Target: ribonuclease P protein component

Target sequence: MSHSRFLARYRVVKTSDYQRAYRRRCRTADRLIVVFAHPNGLPHPRLGISASRRLGGAVVRNRWKRLLRESFRLSRPQLPVGVDLIVVPRGPAPPLGELRESLVHLARQAARKLEKAGESPPLPNPRAELK

Starting minibinder sequence: PDHLTIRQLAERLHDFFVYGPLEWNGASNAIAERLMEEVIAALMRRQGLSRRQAERRNLRVMRDVFDIDSPPEDDEEDQ

Predicted complex (target, then binder):
């Protein structure tokens, strides 16, 4: 059983899905990261990463991406289901434990904002009403 | 805005998303929406695109500017 297959199903890959999350108005942030949330209609969360050139060169950005993927994998049972989480680093990479705490806290806050804004987040309407 | 490139307009949006206020409210959302619409409008006006065409082109712009972790497939052109 391959770990990469497990992670791949949990990845946000389409640029349009990132754009929808940015427009949903469900942004939370702390000094480490920014998190955007958007409903996905799945029984699990997905992770999308936007790692700006302002963080540094490719080595720095790839290290951030690996850290975020590991943080997500370890924290997935504590993350809200049914949402895409777009995560944007804001500065130097922190220790894994600190990042996990931020990710879980901010994701829960973003999901609550999403739920409050919609009263009932658009649950499974898998049709073309994705925006 | 006429003196800014499409990329520079998109970078303004990116910077507001990342380095803007920690507490995000309706005013923040309105600013972000205006910045996004500014990119779309510039694509339409400067490149002679319909709104639909500009929104598709903007996906490519966003992928580049936001450094989105997505595969290098034709997701922008086929969607």
């Amino acid at each position: 059983m391959s770990h990469s297959r497990f992670l791949a199903r949990y990845r946000v890959v389409k640029t349009s899905d990132y754009q929808r999350a940015y427009r949903r108005r469900c942004r939370t942030a702390d000094r480490l990261i920014v998190v955007f949330a958007h409903p996905n209609g799945l029984p699990h969360p997905r992770l999308g990463i936007s790692a700006s050139r302002r963080l540094g060169g490719a080595v720095v950005r790839n290290r951030w991406k690996r850290l975020l993927r590991e943080s997500f994998r370890l924290s997935r049972p504590q993350l809200p289901v049914g949402v895409d989480l777009i995560v944007v680093p804001r500065g130097p990479a922190p220790p894994l434990g600190e990042l996990r705490e931020s990710l879980v806290h901010l994701a829960r806050q973003a999901a609550r904002k999403l739920e409050k804004a919609g009263e009932s987040p658009p649950l499974p309407n898998p049709r073309a009403e994705l925006k | 805005p006429d003196h800014l490139t499409i990329r520079q307009l998109a970078e303004r949006l990116h910077d507001f998303f990342v380095y803007g206020p920690l507490e995000w409210n309706g005013a923040s959302n309105a600013i972000a929406e205006r910045l996004m619409e500014e990119v779309i409008a510039a694509l339409m006006r400067r490149q002679g695109l319909s709104r639909r065409q500009a929104e598709r082109r903007n996906l490519r712009v966003m992928r580049d500017v936001f450094d989105i972790d997505s595969p290098p497939e034709d997701d922008e052109e086929d969607q």

All structures and binding outcomes here are computational predictions, and none has been measured.

The first variant, S70T, changed a binder loop serine that rested against target V13. The mutation tended to leave predicted binding alone, and the starting design remained the parent sequence. Threonine kept that contact and also reached target Y18, apparently too small an addition to matter.

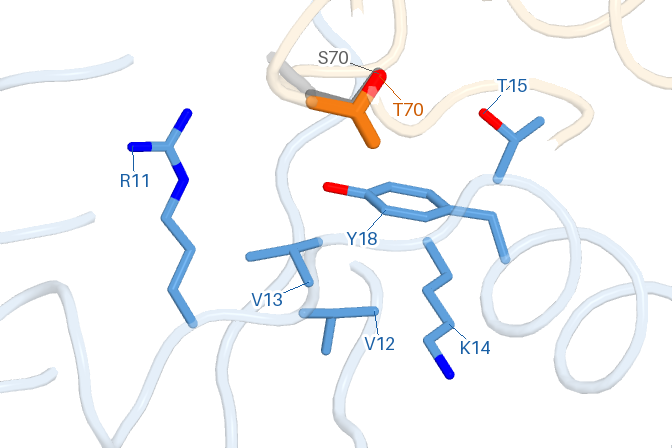
S70T beside target V13 and Y18, with the old side chain gray, the new one orange and target residues blue. In every panel, a dashed line is a polar contact in that particular model; the description keeps to bonds found in a majority of the models.

F66S replaced a helix 3 phenylalanine that packed against target Y22 and hydrogen-bonded through its backbone to target S50. In this variant, the modelled interaction was greatly weakened. Serine kept the hydrogen bond but lost the packing, and the binder shifted, suggesting that the ring helped seat helix 3.

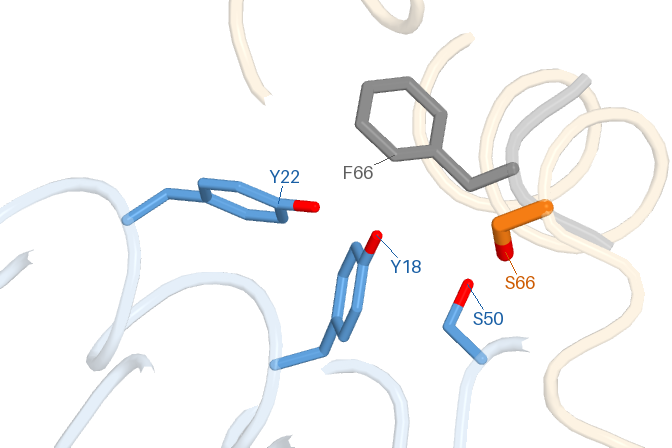
F66S with target Y18, Y22 and S50.

R7W+V18Y+L22Y+L59D altered an arginine near target R53 and three hydrophobic residues, which touched target V88, A29 and D30, and T15, S16 and Q19, respectively. With these mutations, binding was predicted to be far poorer. The binder could not be placed reliably, so no contacts were available to explain the loss.

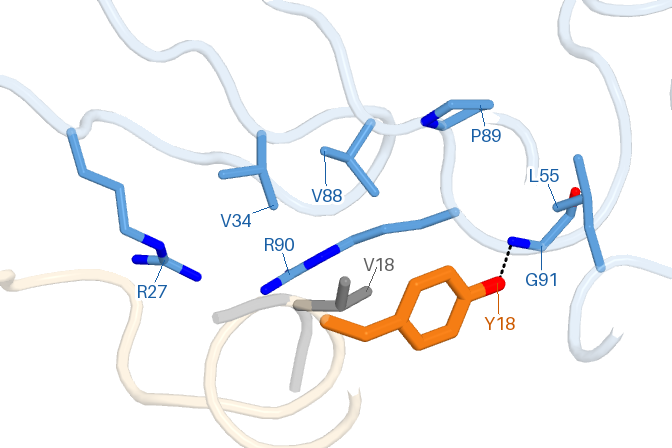
V18Y with target V34, V88 and R90.

L22F+M36F changed a loop leucine lying against target A29 and D30 and a helix 2 methionine against target R23. Put simply, the binder was expected to stick about as before. Both rings kept those contacts, and binder F22 added target R90, so these sites seemed to accept extra bulk without profiting from it.

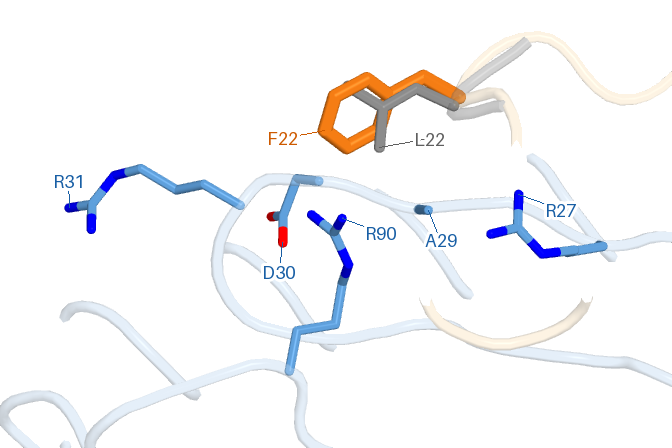
L22F with target A29, D30 and R90.

G20Q+M36N replaced a loop glycine that grazed target R27 and R90, along with the methionine on target R23. The pair tended to worsen predicted binding. Binder N36 only brushed target Q19, and binder P21 lost its backbone hydrogen bond to target R27. Either the shorter, polar side chain at 36 or the loss of glycine's flexibility could have been responsible.

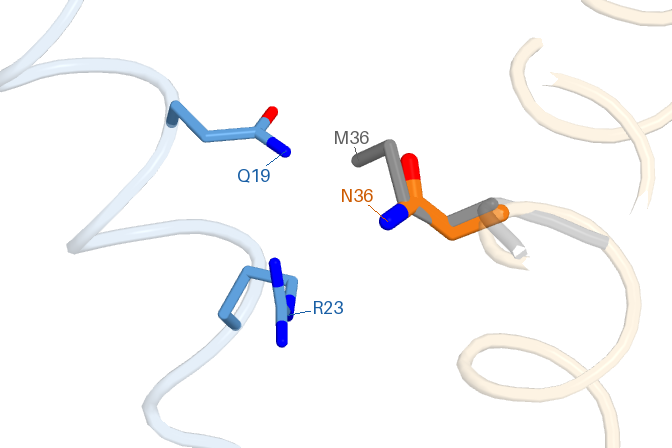
M36N with target Q19 and R23.

In M62N+D67W+I68R+Q79E, the original methionine touched target Q19 and Y22, the aspartate target A51 and R61, and the isoleucine target Y18; the glutamine had no steady partner. The computed interaction was weakened. The binder shifted, its W67 settled on target V13 and Y18, and its R68 found no lasting contact. Binder D69 lost its backbone hydrogen bonds to target Y18 and I49, suggesting that the loop had been unseated.

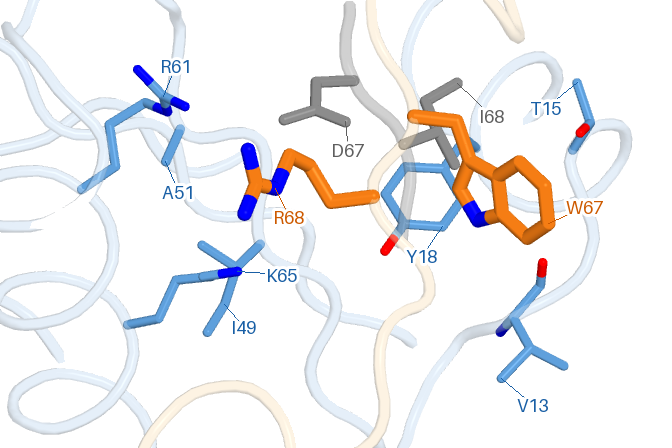
D67W+I68R near target V13, Y18 and A51, with the old binder laid onto the new pose.

E11W+G20E+D67W+D69Y changed two residues with little contact and two loop aspartates that formed salt bridges with target R61 and R69. Binding was predicted to be much poorer. The new aromatics all packed against the target, but both salt bridges disappeared and binder M62 left target Q19 and Y22. Extra packing probably could not replace charge pairing on this basic patch.

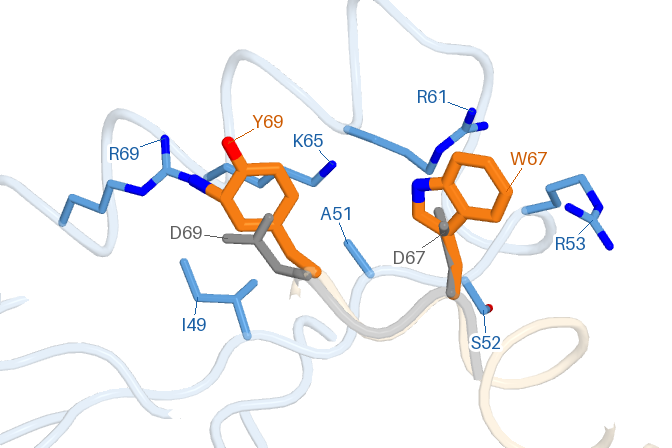
D67W+D69Y with target A51, R61, K65 and R69.

D15L+L59F+D75S+Q79V altered an aspartate paired with target R54, the leucine on target T15, S16 and Q19, and two largely free tail residues. The binder was expected to stick less tightly. Its F59 kept the same partners, while its L15 only packed against target R54, making the lost salt bridge a plausible but unisolated cause.

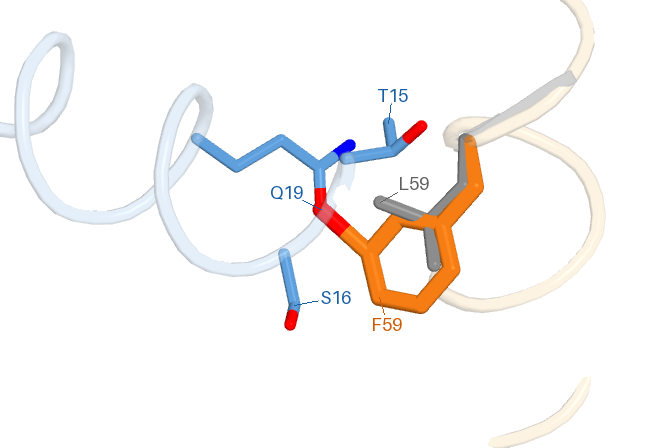
L59F with target T15, S16 and Q19.

N29D+E37K+L59P+F66M changed an asparagine on target R25, a glutamate without steady contact, and the helix 3 residues covering target T15, S16, Q19 and Y22. The combination worsened predicted binding sharply. Binder M66 still reached target Y22, but the pose moved, binder D29 lost contact and binder P59 retained only target T15. Proline, which lacks a backbone NH, may have distorted the helix.

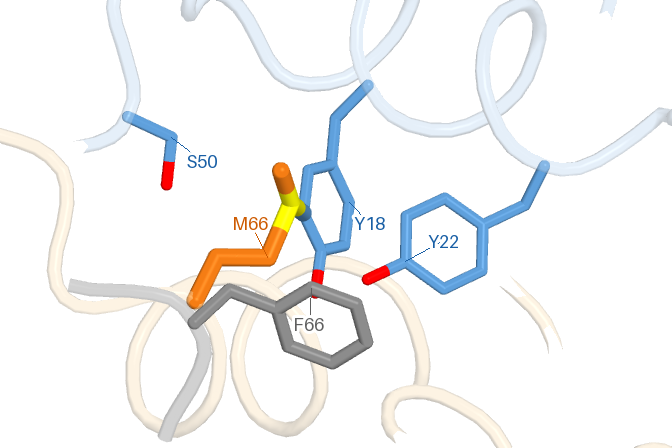
F66M with target Y18, Y22 and S50.

D75W replaced a tail aspartate that only skimmed target V13. In this variant, the modelled interaction was preserved. Tryptophan found no steady partner, which likely explained the indifference. The starting design was still the parent sequence.

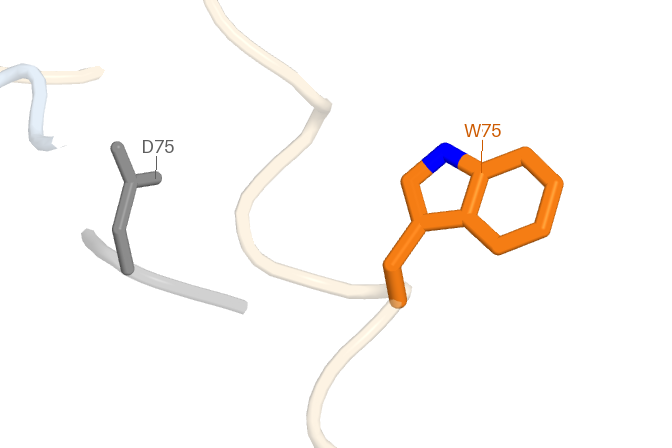
D75W, with the old binder laid onto the new pose and no target residue close enough to draw.

W24F+D74Y changed a loop tryptophan on target R27 and a tail aspartate with no stable contact. Binding was predicted to be better, and this variant became the parent sequence. Binder F24 stayed on target R27, to which binder L22 gained a backbone hydrogen bond, and binder Y74 reached target V13. Covering that hydrophobic valine may have helped, though either mutation could have contributed.

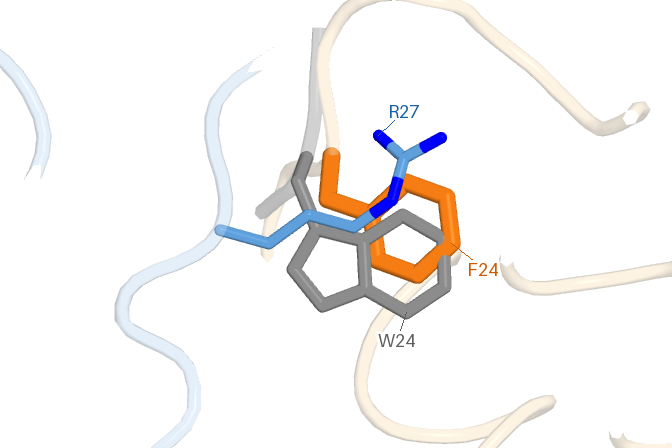
W24F with target R27.

E23P replaced a loop glutamate in marginal contact with target K113. It made the binder stick far less tightly in the prediction. Proline had no steady partner, binder F17 lost its backbone hydrogen bond to target R27, and binder V18 and Y19 lost packing against target V88 and R90, respectively. Its rigid backbone probably disturbed both the loop and the adjoining end of helix 1.

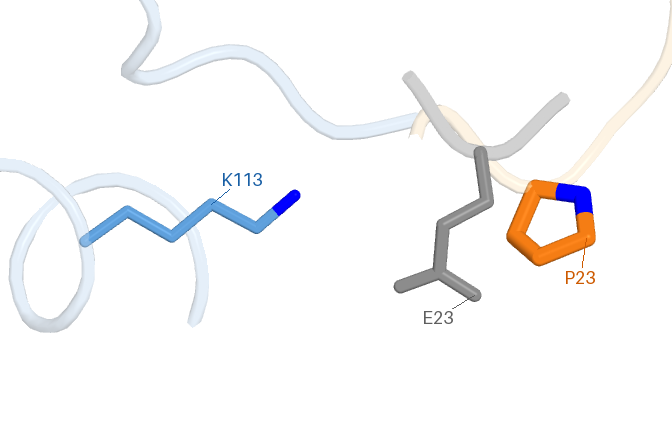
E23P with target K113.

F24W+M36F restored tryptophan at the position on target R27 and replaced the methionine on target R23. The pair tended to leave predicted binding unchanged. Both contacts persisted, and binder W24 gained a backbone hydrogen bond to target K113 while binder L22 lost its own to target R27. Either aromatic seemed acceptable at 24, hinting that D74Y mattered more in the earlier gain.

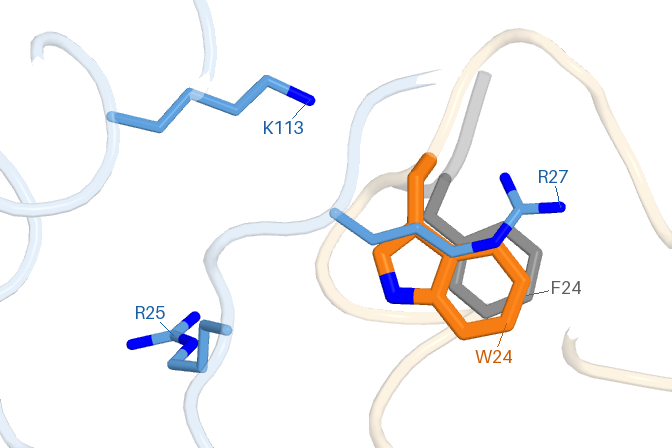
F24W with target R25, R27 and K113.

L22D+F24W+V65I+S70I changed the leucine on target R27, A29 and D30, the phenylalanine on target R27, a valine grazing target S52 and the serine on target V13. The computed interaction was weakened. Binder D22 traded its contacts for a salt bridge with target R90, while binder I70 packed more widely but lost a hydrogen bond to the target V13 backbone. Losing either the leucine's packing or the serine's hydroxyl may have outweighed the gains.

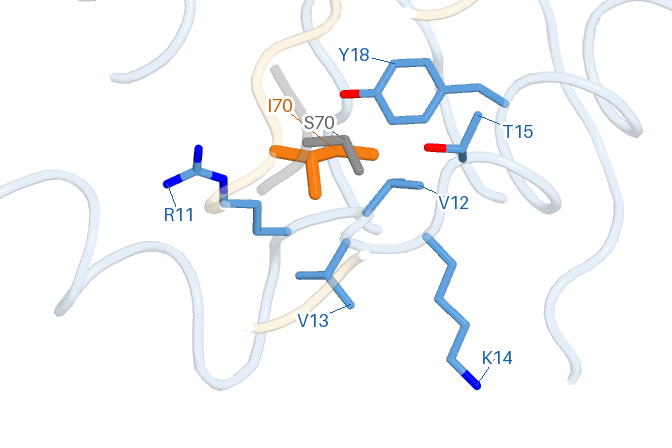
S70I with target V13, K14, T15 and Y18.

P71D replaced a loop proline that lightly touched target R11 and V13. Binding was predicted to be better, and the mutation joined W24F+D74Y in the parent sequence. Binder D71 formed a backbone-to-backbone hydrogen bond with target V13, and binder S70 gained hydrogen bonds to target R11 and T15. Freeing the backbone NH probably let the loop pair with the target.

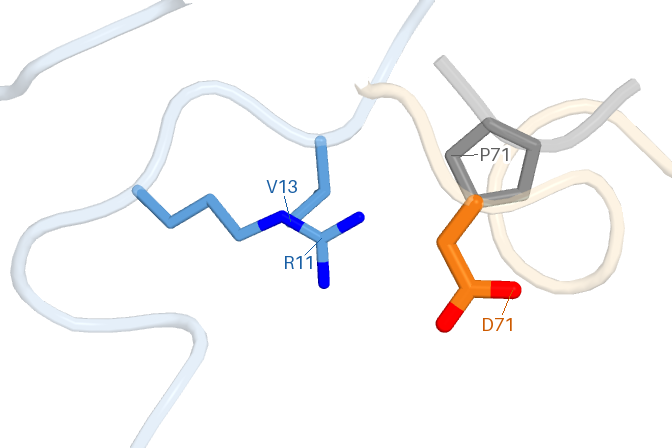
P71D with target R11 and V13.

F17Y+D67G+I68M+S70T changed a helix 1 phenylalanine on target Y22 and F36, the aspartate on target A51, S52 and R61, the isoleucine on target Y18 and the serine on target R11 and T15. The combination improved predicted binding and was carried forward. Binder Y17 kept its contacts, and binder G67 gave up the salt bridge but retained the backbone bond to target A51. Binder M68 and T70 together covered target V13, T15, Y18 and Y22, while binder D69 gained a salt bridge with target K65. Glycine may have let the loop settle closer, but only S70T had been tested alone, with little effect on an earlier parent sequence.

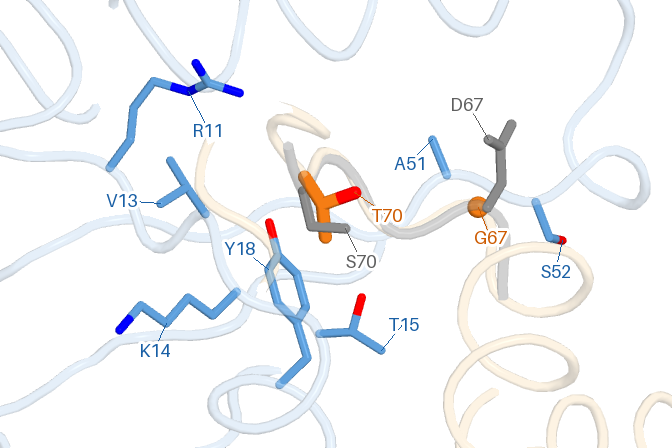
D67G+S70T with target V13, T15, Y18 and A51.

That variant was the best overall. It carried F17Y+W24F+D67G+I68M+S70T+P71D+D74Y and was predicted to bind far better than the start, with a confidently modelled interface.

Final sequence: PDHLTIRQLAERLHDFYVYGPLEFNGASNAIAERLMEEVIAALMRRQGLSRRQAERRNLRVMRDVFGMDTDPEYDEEDQ

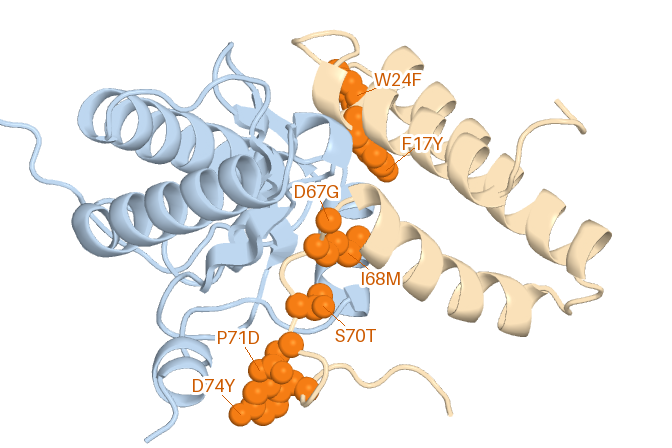
The final complex, with the target pale blue, the binder pale orange and side chains that differ from the start as orange spheres.

The predictions favored aromatics at binder positions 17 and 66 against target Y22, another at 24 against target R27, and hydrophobic side chains at 18, 22, 36, 59 and 62. They also favored acidic residues at binder 15 and 69, facing target R54 and the basic R11, K65 and R69 group. Along binder 67 to 71, they preferred a loop able to pair its backbone with target A51, I49 and V13, with M68, T70 and nearby Y74 supplying the binder's packing. Most of these preferences were inferred from combined mutations. The clearest things to avoid were serine at binder 66 and proline at 23 or 71; less certainly, the predictions disfavored short polar residues at 22 and 36, proline or aspartate at 59, and bulky aromatics at 67 and 69.